Designing a minibinder against a bacterial STAS domain-containing protein

Target sequence: MPDFNISVREQNGVVIIDTDGYLNNVGGEIIASECYSQVDKGKKDFILNLEKSPVVNSIGVSIIIEIIEKLQDVNGSLSYFNLAPIVDKTFSIMGLTKYSTIYTNEAEALKNLTG

Starting binder, 77 residues: SEEERQRLLLRMFRLLRALRRELAAQGQAISADDVVEIKDPDKLAEDLLAVLASLAERSGSEDAEREYASIREAFRQ

Predicted starting complex, target first:
Amino acid sequence: MPDFNISVREQNGVVIIDTDGYLNNVGGEIIASECYSQVDKGKKDFILNLEKSPVVNSIGVSIIIEIIEKLQDVNGSLSYFNLAPIVDKTFSIMGLTKYSTIYTNEAEALKNLTG
Amino acid sequence: SEEERQRLLLRMFRLLRALRRELAAQGQAISADDVVEIKDPDKLAEDLLAVLASLAERSGSEDAEREYASIREAFRQ
Repeated sequence: MPDFNISVREQNGVVIIDTDGYLNNVGGEIIASECYSQVDKGKKDFILNLEKSPVVNSIGVSIIIEIIEKLQDVNGSLSYFNLAPIVDKTFSIMGLTKYSTIYTNEAEALKNLTG
Repeated sequence: SEEERQRLLLRMFRLLRALRRELAAQGQAISADDVVEIKDPDKLAEDLLAVLASLAERSGSEDAEREYASIREAFRQ
């Protein structure tokens, strides 16, 4: 059974989560749990590195939407970089880019979020 | 319109989340047939409708079945 793994980094108050694995119910819940734990610690701005998560299912997307909504409650933000074309297209046709931001790479995301 | 399609997809995903929670509370497991593996984003709404129909029926929730029926009607227009 393939595992879903994350590594968590922080740059100038922005939390960066690197993911590795299938963005399904298991992966989505691991990301969400980490985001909510960091919110409890006062963080509100998050970036997902999706380079190693090129496949997504409907439950994974549902959890991403839940994270977006939770972060809106704390005036935070969710951003992403290194999206595979299918993931990028899925987020685009759903209009998630109205509530979150896709960047080309980490440097671009950090530049826009940290100022 | 594109905006209407985006709103409809968000309604579908919110219903999916609600159904997952309801079925879990009933002790039912979500199987592979209850998820859409996203290989063609342009077919996502159609694939979700099929899954939502099955989940809403299994849930026995009148509220969920009403929301599903409303979503199905909106999709057909």

The site is largely helical. The target offers nonpolar side chains (Ile59, Val61, Ile65, Ile93, Met94), acidic ones (Glu29, Glu66, Glu69) and backbone hydrogen bonding at Val56 and Ser58. The binder meets it mainly through helix 1 and the following loop. All structures and binding outcomes here come from computation, not experiment.

1. Leu10Ile alters a binder helix 1 residue that only grazes target Ile65, Met94, Leu96 and Tyr99. With this substitution, engagement with the target will likely be preserved. Ile10 rests against target Ile65, suggesting that either aliphatic shape fits. The starting design stays.

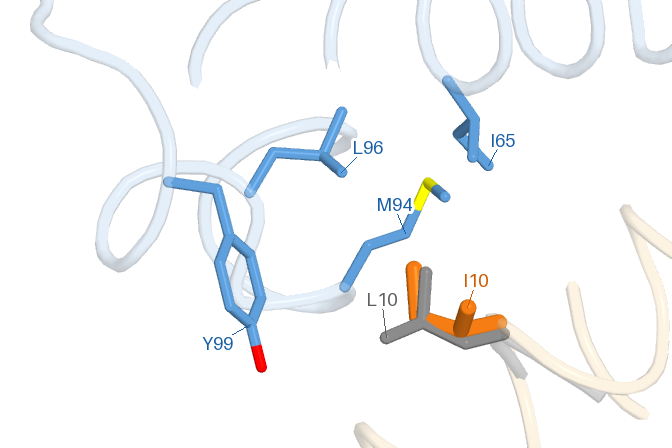
Leu10Ile is shown with the old side chain gray, the new one orange, and target Ile65, Met94, Leu96 and Tyr99 blue. Only one of the repeated predictions is pictured each time, with dashes for its possible hydrogen bonds; the text counts only contacts that most of the models share.

2. Gln6Ala, Leu16Ser and Val36Gln come together. In helix 1, Gln6 touches target Met94 and Gly95 and hydrogen-bonds to Lys98, while Leu16 touches target Ser58. Loop residue Val36 pairs its backbone with that serine. The predicted bottom line is much poorer binding. All three positions lose their hold, so the damage may be shared, and the set is dropped.

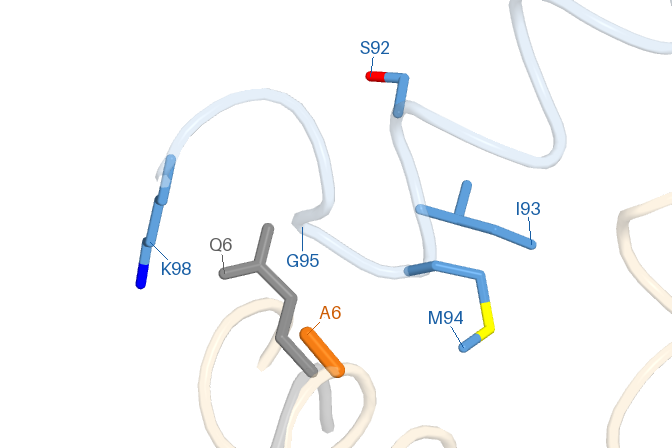
Gln6Ala is shown with target Ser92, Ile93, Met94, Gly95 and Lys98.

3. Leu10Phe, Leu16Glu and Leu48Glu replace the loosely engaged Leu10, the Leu16 lying against target Ser58, and a helix 2 leucine that skims the same serine. In modelled binding, a large advantage goes to the best design so far. Phe10 gains nonpolar packing, Glu16 meets target Ile59 and Glu48 hydrogen-bonds to target Ser58, but binder Val36 loses its backbone bonds there. That loss may outweigh the gains.

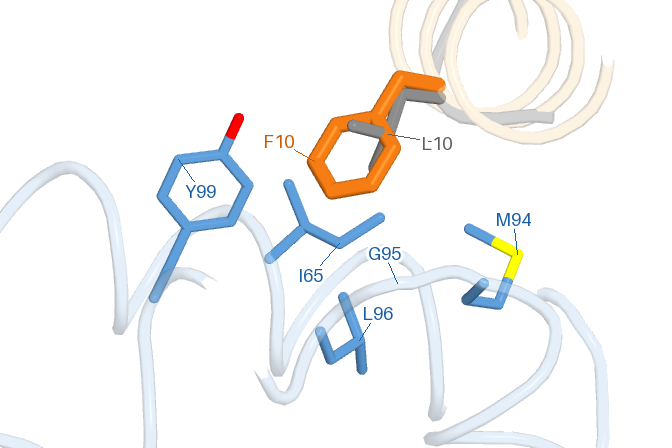
Leu10Phe is shown with target Ile65, Met94, Gly95, Leu96 and Tyr99.

4. Val35Asp changes a loop residue lying against target Ile59. Predicted affinity is reduced, and valine stays. Asp35 hydrogen-bonds to target Asn57 instead, which probably fails to repay the lost nonpolar contact and the cost of stripping water from a carboxylate.

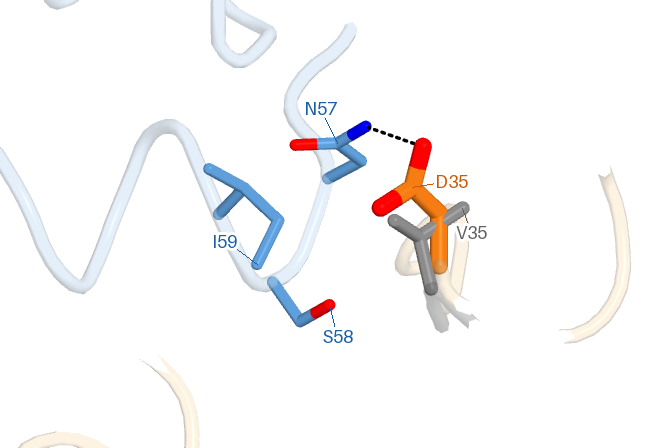
Val35Asp is shown with target Asn57, Ser58 and Ile59.

5. Glu37Tyr replaces a loop residue that brushes target Tyr22, Val56 and Asn57. The binder is expected to show parity in affinity with the best design so far. The ring settles against target Tyr22 and Val55 without evident benefit and is not kept.

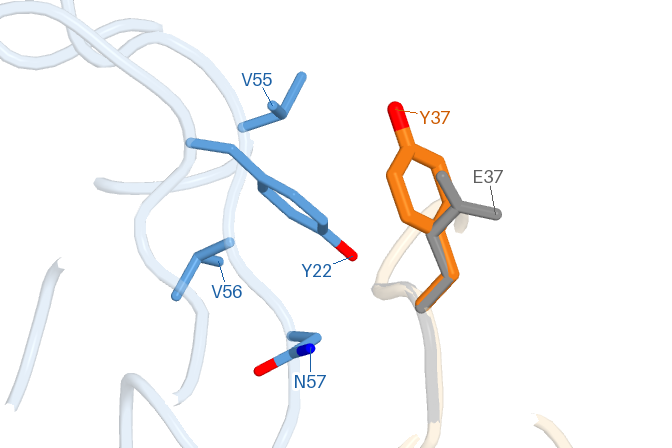
Glu37Tyr is shown with target Tyr22, Val55, Val56 and Asn57.

6. This round combines Leu10Ile, Arg20Glu and Arg66Ala. Leu10 makes only glancing contact, Arg20 in helix 1 forms a salt bridge with target Glu29 and touches Ile59, and binder Arg66 in helix 3 has no steady partner. If the binder takes these on, engagement will likely be enhanced. Glu20 still touches target Ile59, despite the like charge of Glu29 nearby. Binder Arg17 trades target Glu69 for Glu29 and Ile63. This rearrangement may help, although the round isolates no single substitution. All three are carried forward.

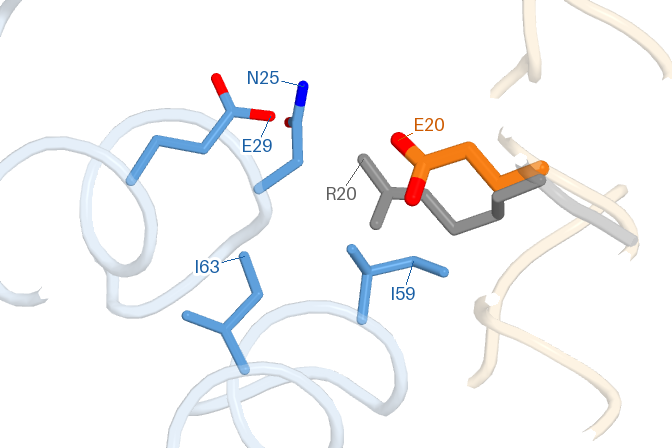
Arg20Glu is shown with target Asn25, Glu29, Ile59 and Ile63.

7. Gln6Tyr, Phe13Ser and Arg17Lys all lie in helix 1. Gln6 bonds to target Lys98, Phe13 nestles among target Ser58, Val61, Ser62, Ile65 and Met94, and Arg17 bridges target Glu29 and Glu66. The computed bottom line is far poorer binding, so none is kept. The binder shifts, Tyr6 reaches target Glu69 and Tyr99, Lys17 retains the bridges, and Ser13 holds only target Ser62. Losing the phenyl ring is a plausible cause, though it is not tested alone.

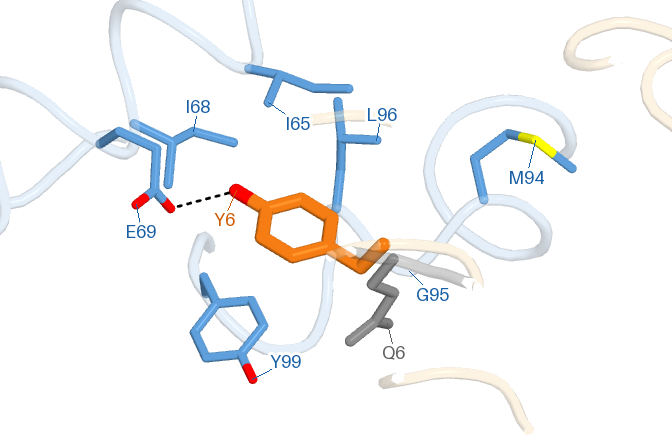
Gln6Tyr is shown, with the old binder laid onto the new pose, beside target Ile65, Ile68, Glu69, Met94, Gly95, Leu96 and Tyr99.

8. Asp42Glu lengthens a loop residue that pairs with target Lys89. Predicted binding ties with the best design so far. The salt bridge survives, so either length apparently serves, and aspartate stays.

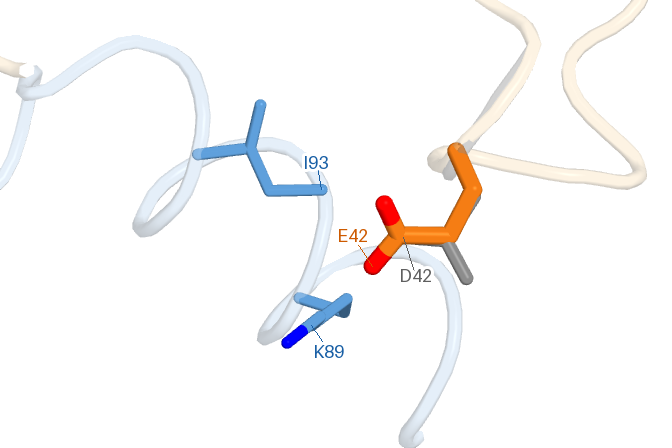
Asp42Glu is shown with target Lys89 and Ile93.

9. Gln6Tyr and Arg17His, at the positions that engage target Lys98, Glu29 and Glu66, join Pro41Asn, where the loop leans on target Ile86 and Lys89. Modelled affinity is sharply reduced, and the set is discarded. Tyr6 packs without the hydrogen bond, His17 touches target Ser62 and Ile63 without salt bridges, and Asn41 disengages. Binder Glu37 and Asp42 also lose partners. Lost charge pairing and a looser loop may both contribute.

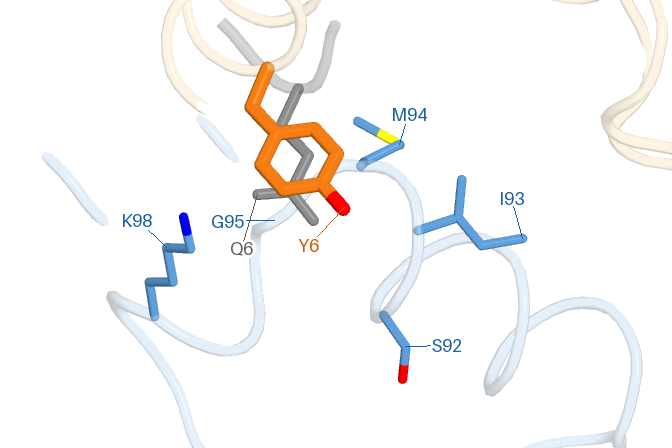
Gln6Tyr is shown with target Ser92, Ile93, Met94, Gly95 and Lys98.

10. Leu9Phe, Arg14Ile and Glu20Trp change helix 1, where Leu9 touches target Ile93 and Met94, Arg14 bridges target Glu69, and Glu20 touches target Ile59. With these, engagement will likely be preserved. Phe9 keeps the same partners and Trp20 lies against target Asn25 and Ile59, while binder positions 14 and 17 lose their salt bridges. New packing may offset those losses. Nothing is carried forward.

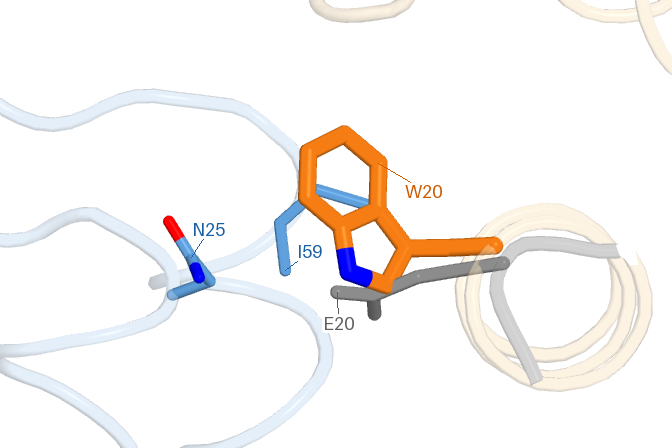
Glu20Trp is shown with target Asn25 and Ile59.

11. Glu20Arg restores the original residue beside target Glu29 and Ile59. The advantage in predicted binding goes to the best design so far, so Glu20 stays. Arg20 regains target Glu29, while binder Arg17 leaves target Glu29, Ile63 and Glu66 for Glu69. This isolates a preference for glutamate over arginine. Since the tryptophan variant ties even without Arg17's bridges, avoiding a positive charge at position 20 may matter more than any particular pairing.

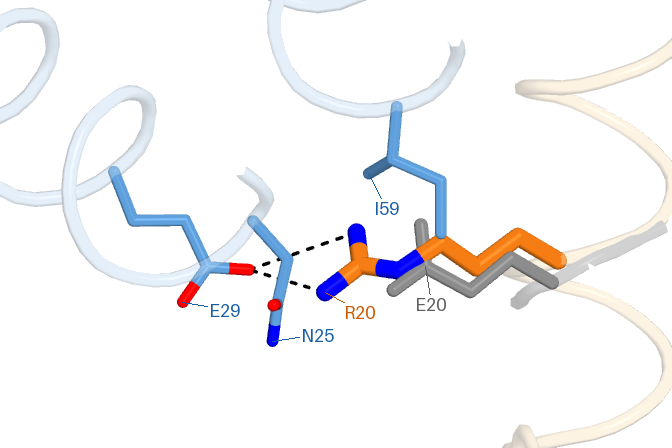
Glu20Arg is shown with target Asn25, Glu29 and Ile59.

12. Ala32Pro alters a loop position with no steady target contact. Affinity is expected to match the best design so far. Proline finds no partner either and seems merely tolerated, so alanine stays.

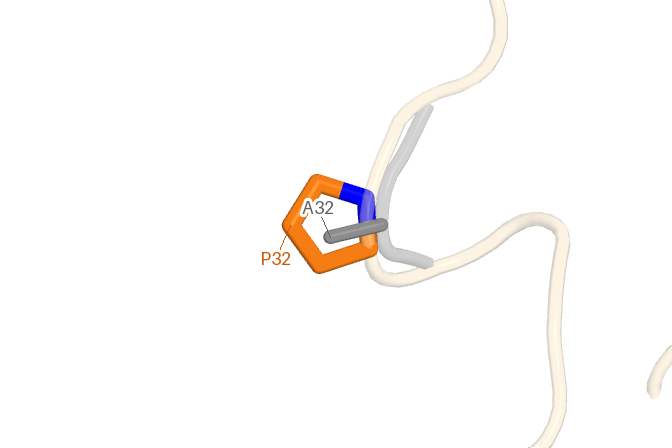
Ala32Pro is shown with no target residue close enough to draw.

13. Asp42Ala removes the loop charge paired with target Lys89. The predicted bottom line is that binding is unaffected. The salt bridge disappears, which together with round 8 suggests it contributes little. Asp42 is retained.

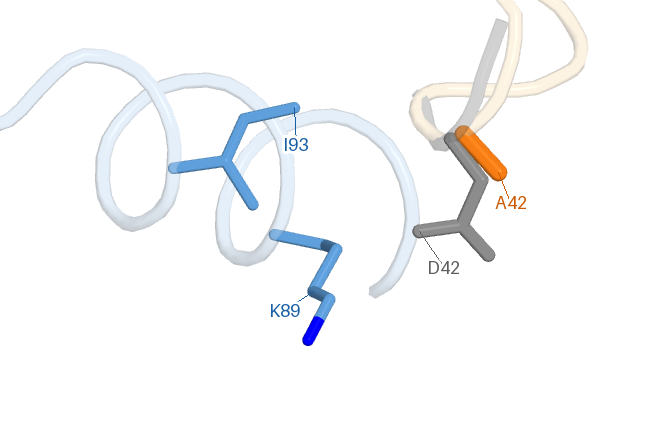
Asp42Ala is shown with target Lys89 and Ile93.

14. Leu16His changes a helix 1 residue now touching target Ser58 and Ile59. Computed affinity is improved, and the substitution is kept. His16 maintains contact with target Ile59 and hydrogen-bonds to Ser58. A ring that both packs and bonds plausibly suits this partly polar spot.

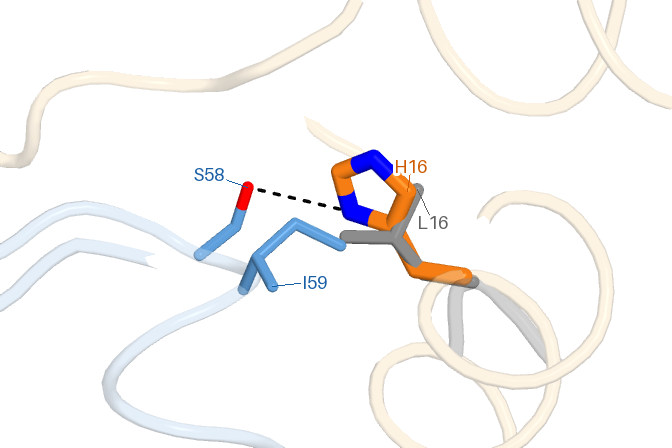
Leu16His is shown with target Ser58 and Ile59.

15. Gln6His, Arg17Lys and Arg21Gln alter helix 1. Gln6 bonds to target Lys98, both arginines pair with target Glu66, and Arg17 also reaches target Glu29. If the binder takes these on, engagement will likely be impaired. His6 bonds to the backbone of target Ile93 instead, Lys17 keeps target Glu66 but loses Glu29, and Gln21 has no steady partner. Weaker charge pairing may be responsible, and the set is dropped.

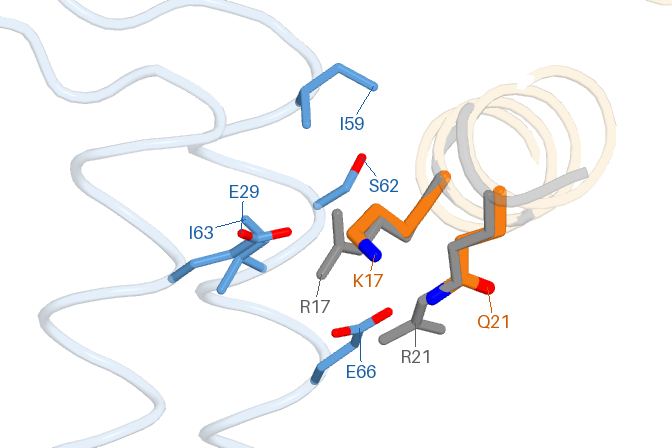
Arg17Lys and Arg21Gln are shown with target Glu29, Ile59, Ser62, Ile63 and Glu66.

16. Ala29Pro and Ser61Asp in binder loops accompany Ala45Gly in helix 2. None of the old residues steadily touches the target. In predicted binding, the advantage goes to the variant, and all three are kept. The new residues make no steady contact either, although binder Ile30 now meets target Ile59. A change in loop shape is possible, but the contacts do not establish the cause.

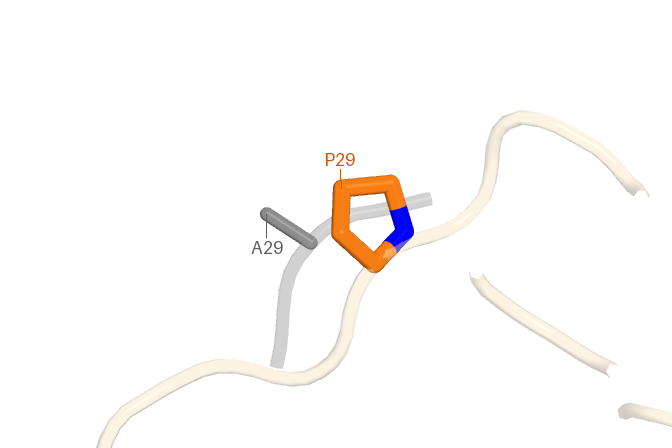
Ala29Pro is shown with no target residue close enough to draw.

The best design overall comes from round 16 and is predicted to bind far better than the start. It carries Leu10Ile, Leu16His, Arg20Glu, Ala29Pro, Ala45Gly, Ser61Asp and Arg66Ala, and its interface is modelled with confidence.

Final sequence: SEEERQRLLIRMFRLHRALERELAAQGQPISADDVVEIKDPDKLGEDLLAVLASLAERSGDEDAEAEYASIREAFRQ

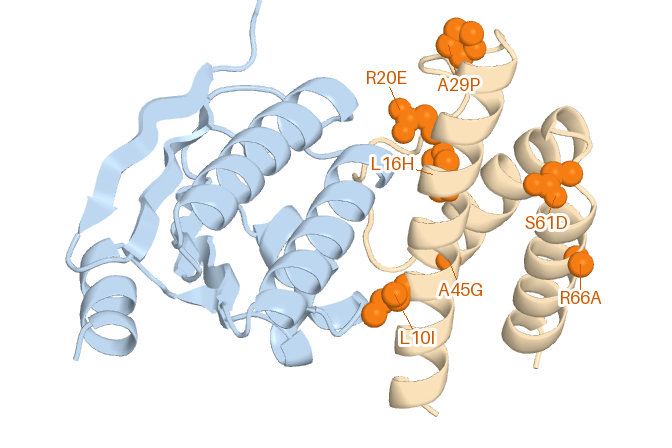
The final complex is shown with the target pale blue, the binder pale orange and the side chains that differ from the start as orange spheres.

The predictions favor a binder whose first helix sets Phe13 against target Val61, Ile65 and Met94, with a nonpolar residue at position 9 beside target Ile93. They favor histidine at 16 beside target Ser58, and glutamate over arginine at 20. Gln6 near target Lys98 and arginines at 17 and 21 facing the target's glutamates also appear useful, although these, like Phe13, are changed only in combination.

In the binder's loop, the predictions favor valine over aspartate at 35, and support keeping Pro41 and the backbone bonds from Val36 and Ile38 to target Ser58 and Val56. Binder positions 10, 32, 37 and 42 tolerate the single substitutions tried. The changes to avoid are arginine at 20, aspartate at 35, and combinations that shrink Phe13, disturb the loop's hold, or replace Gln6 and Arg17 together.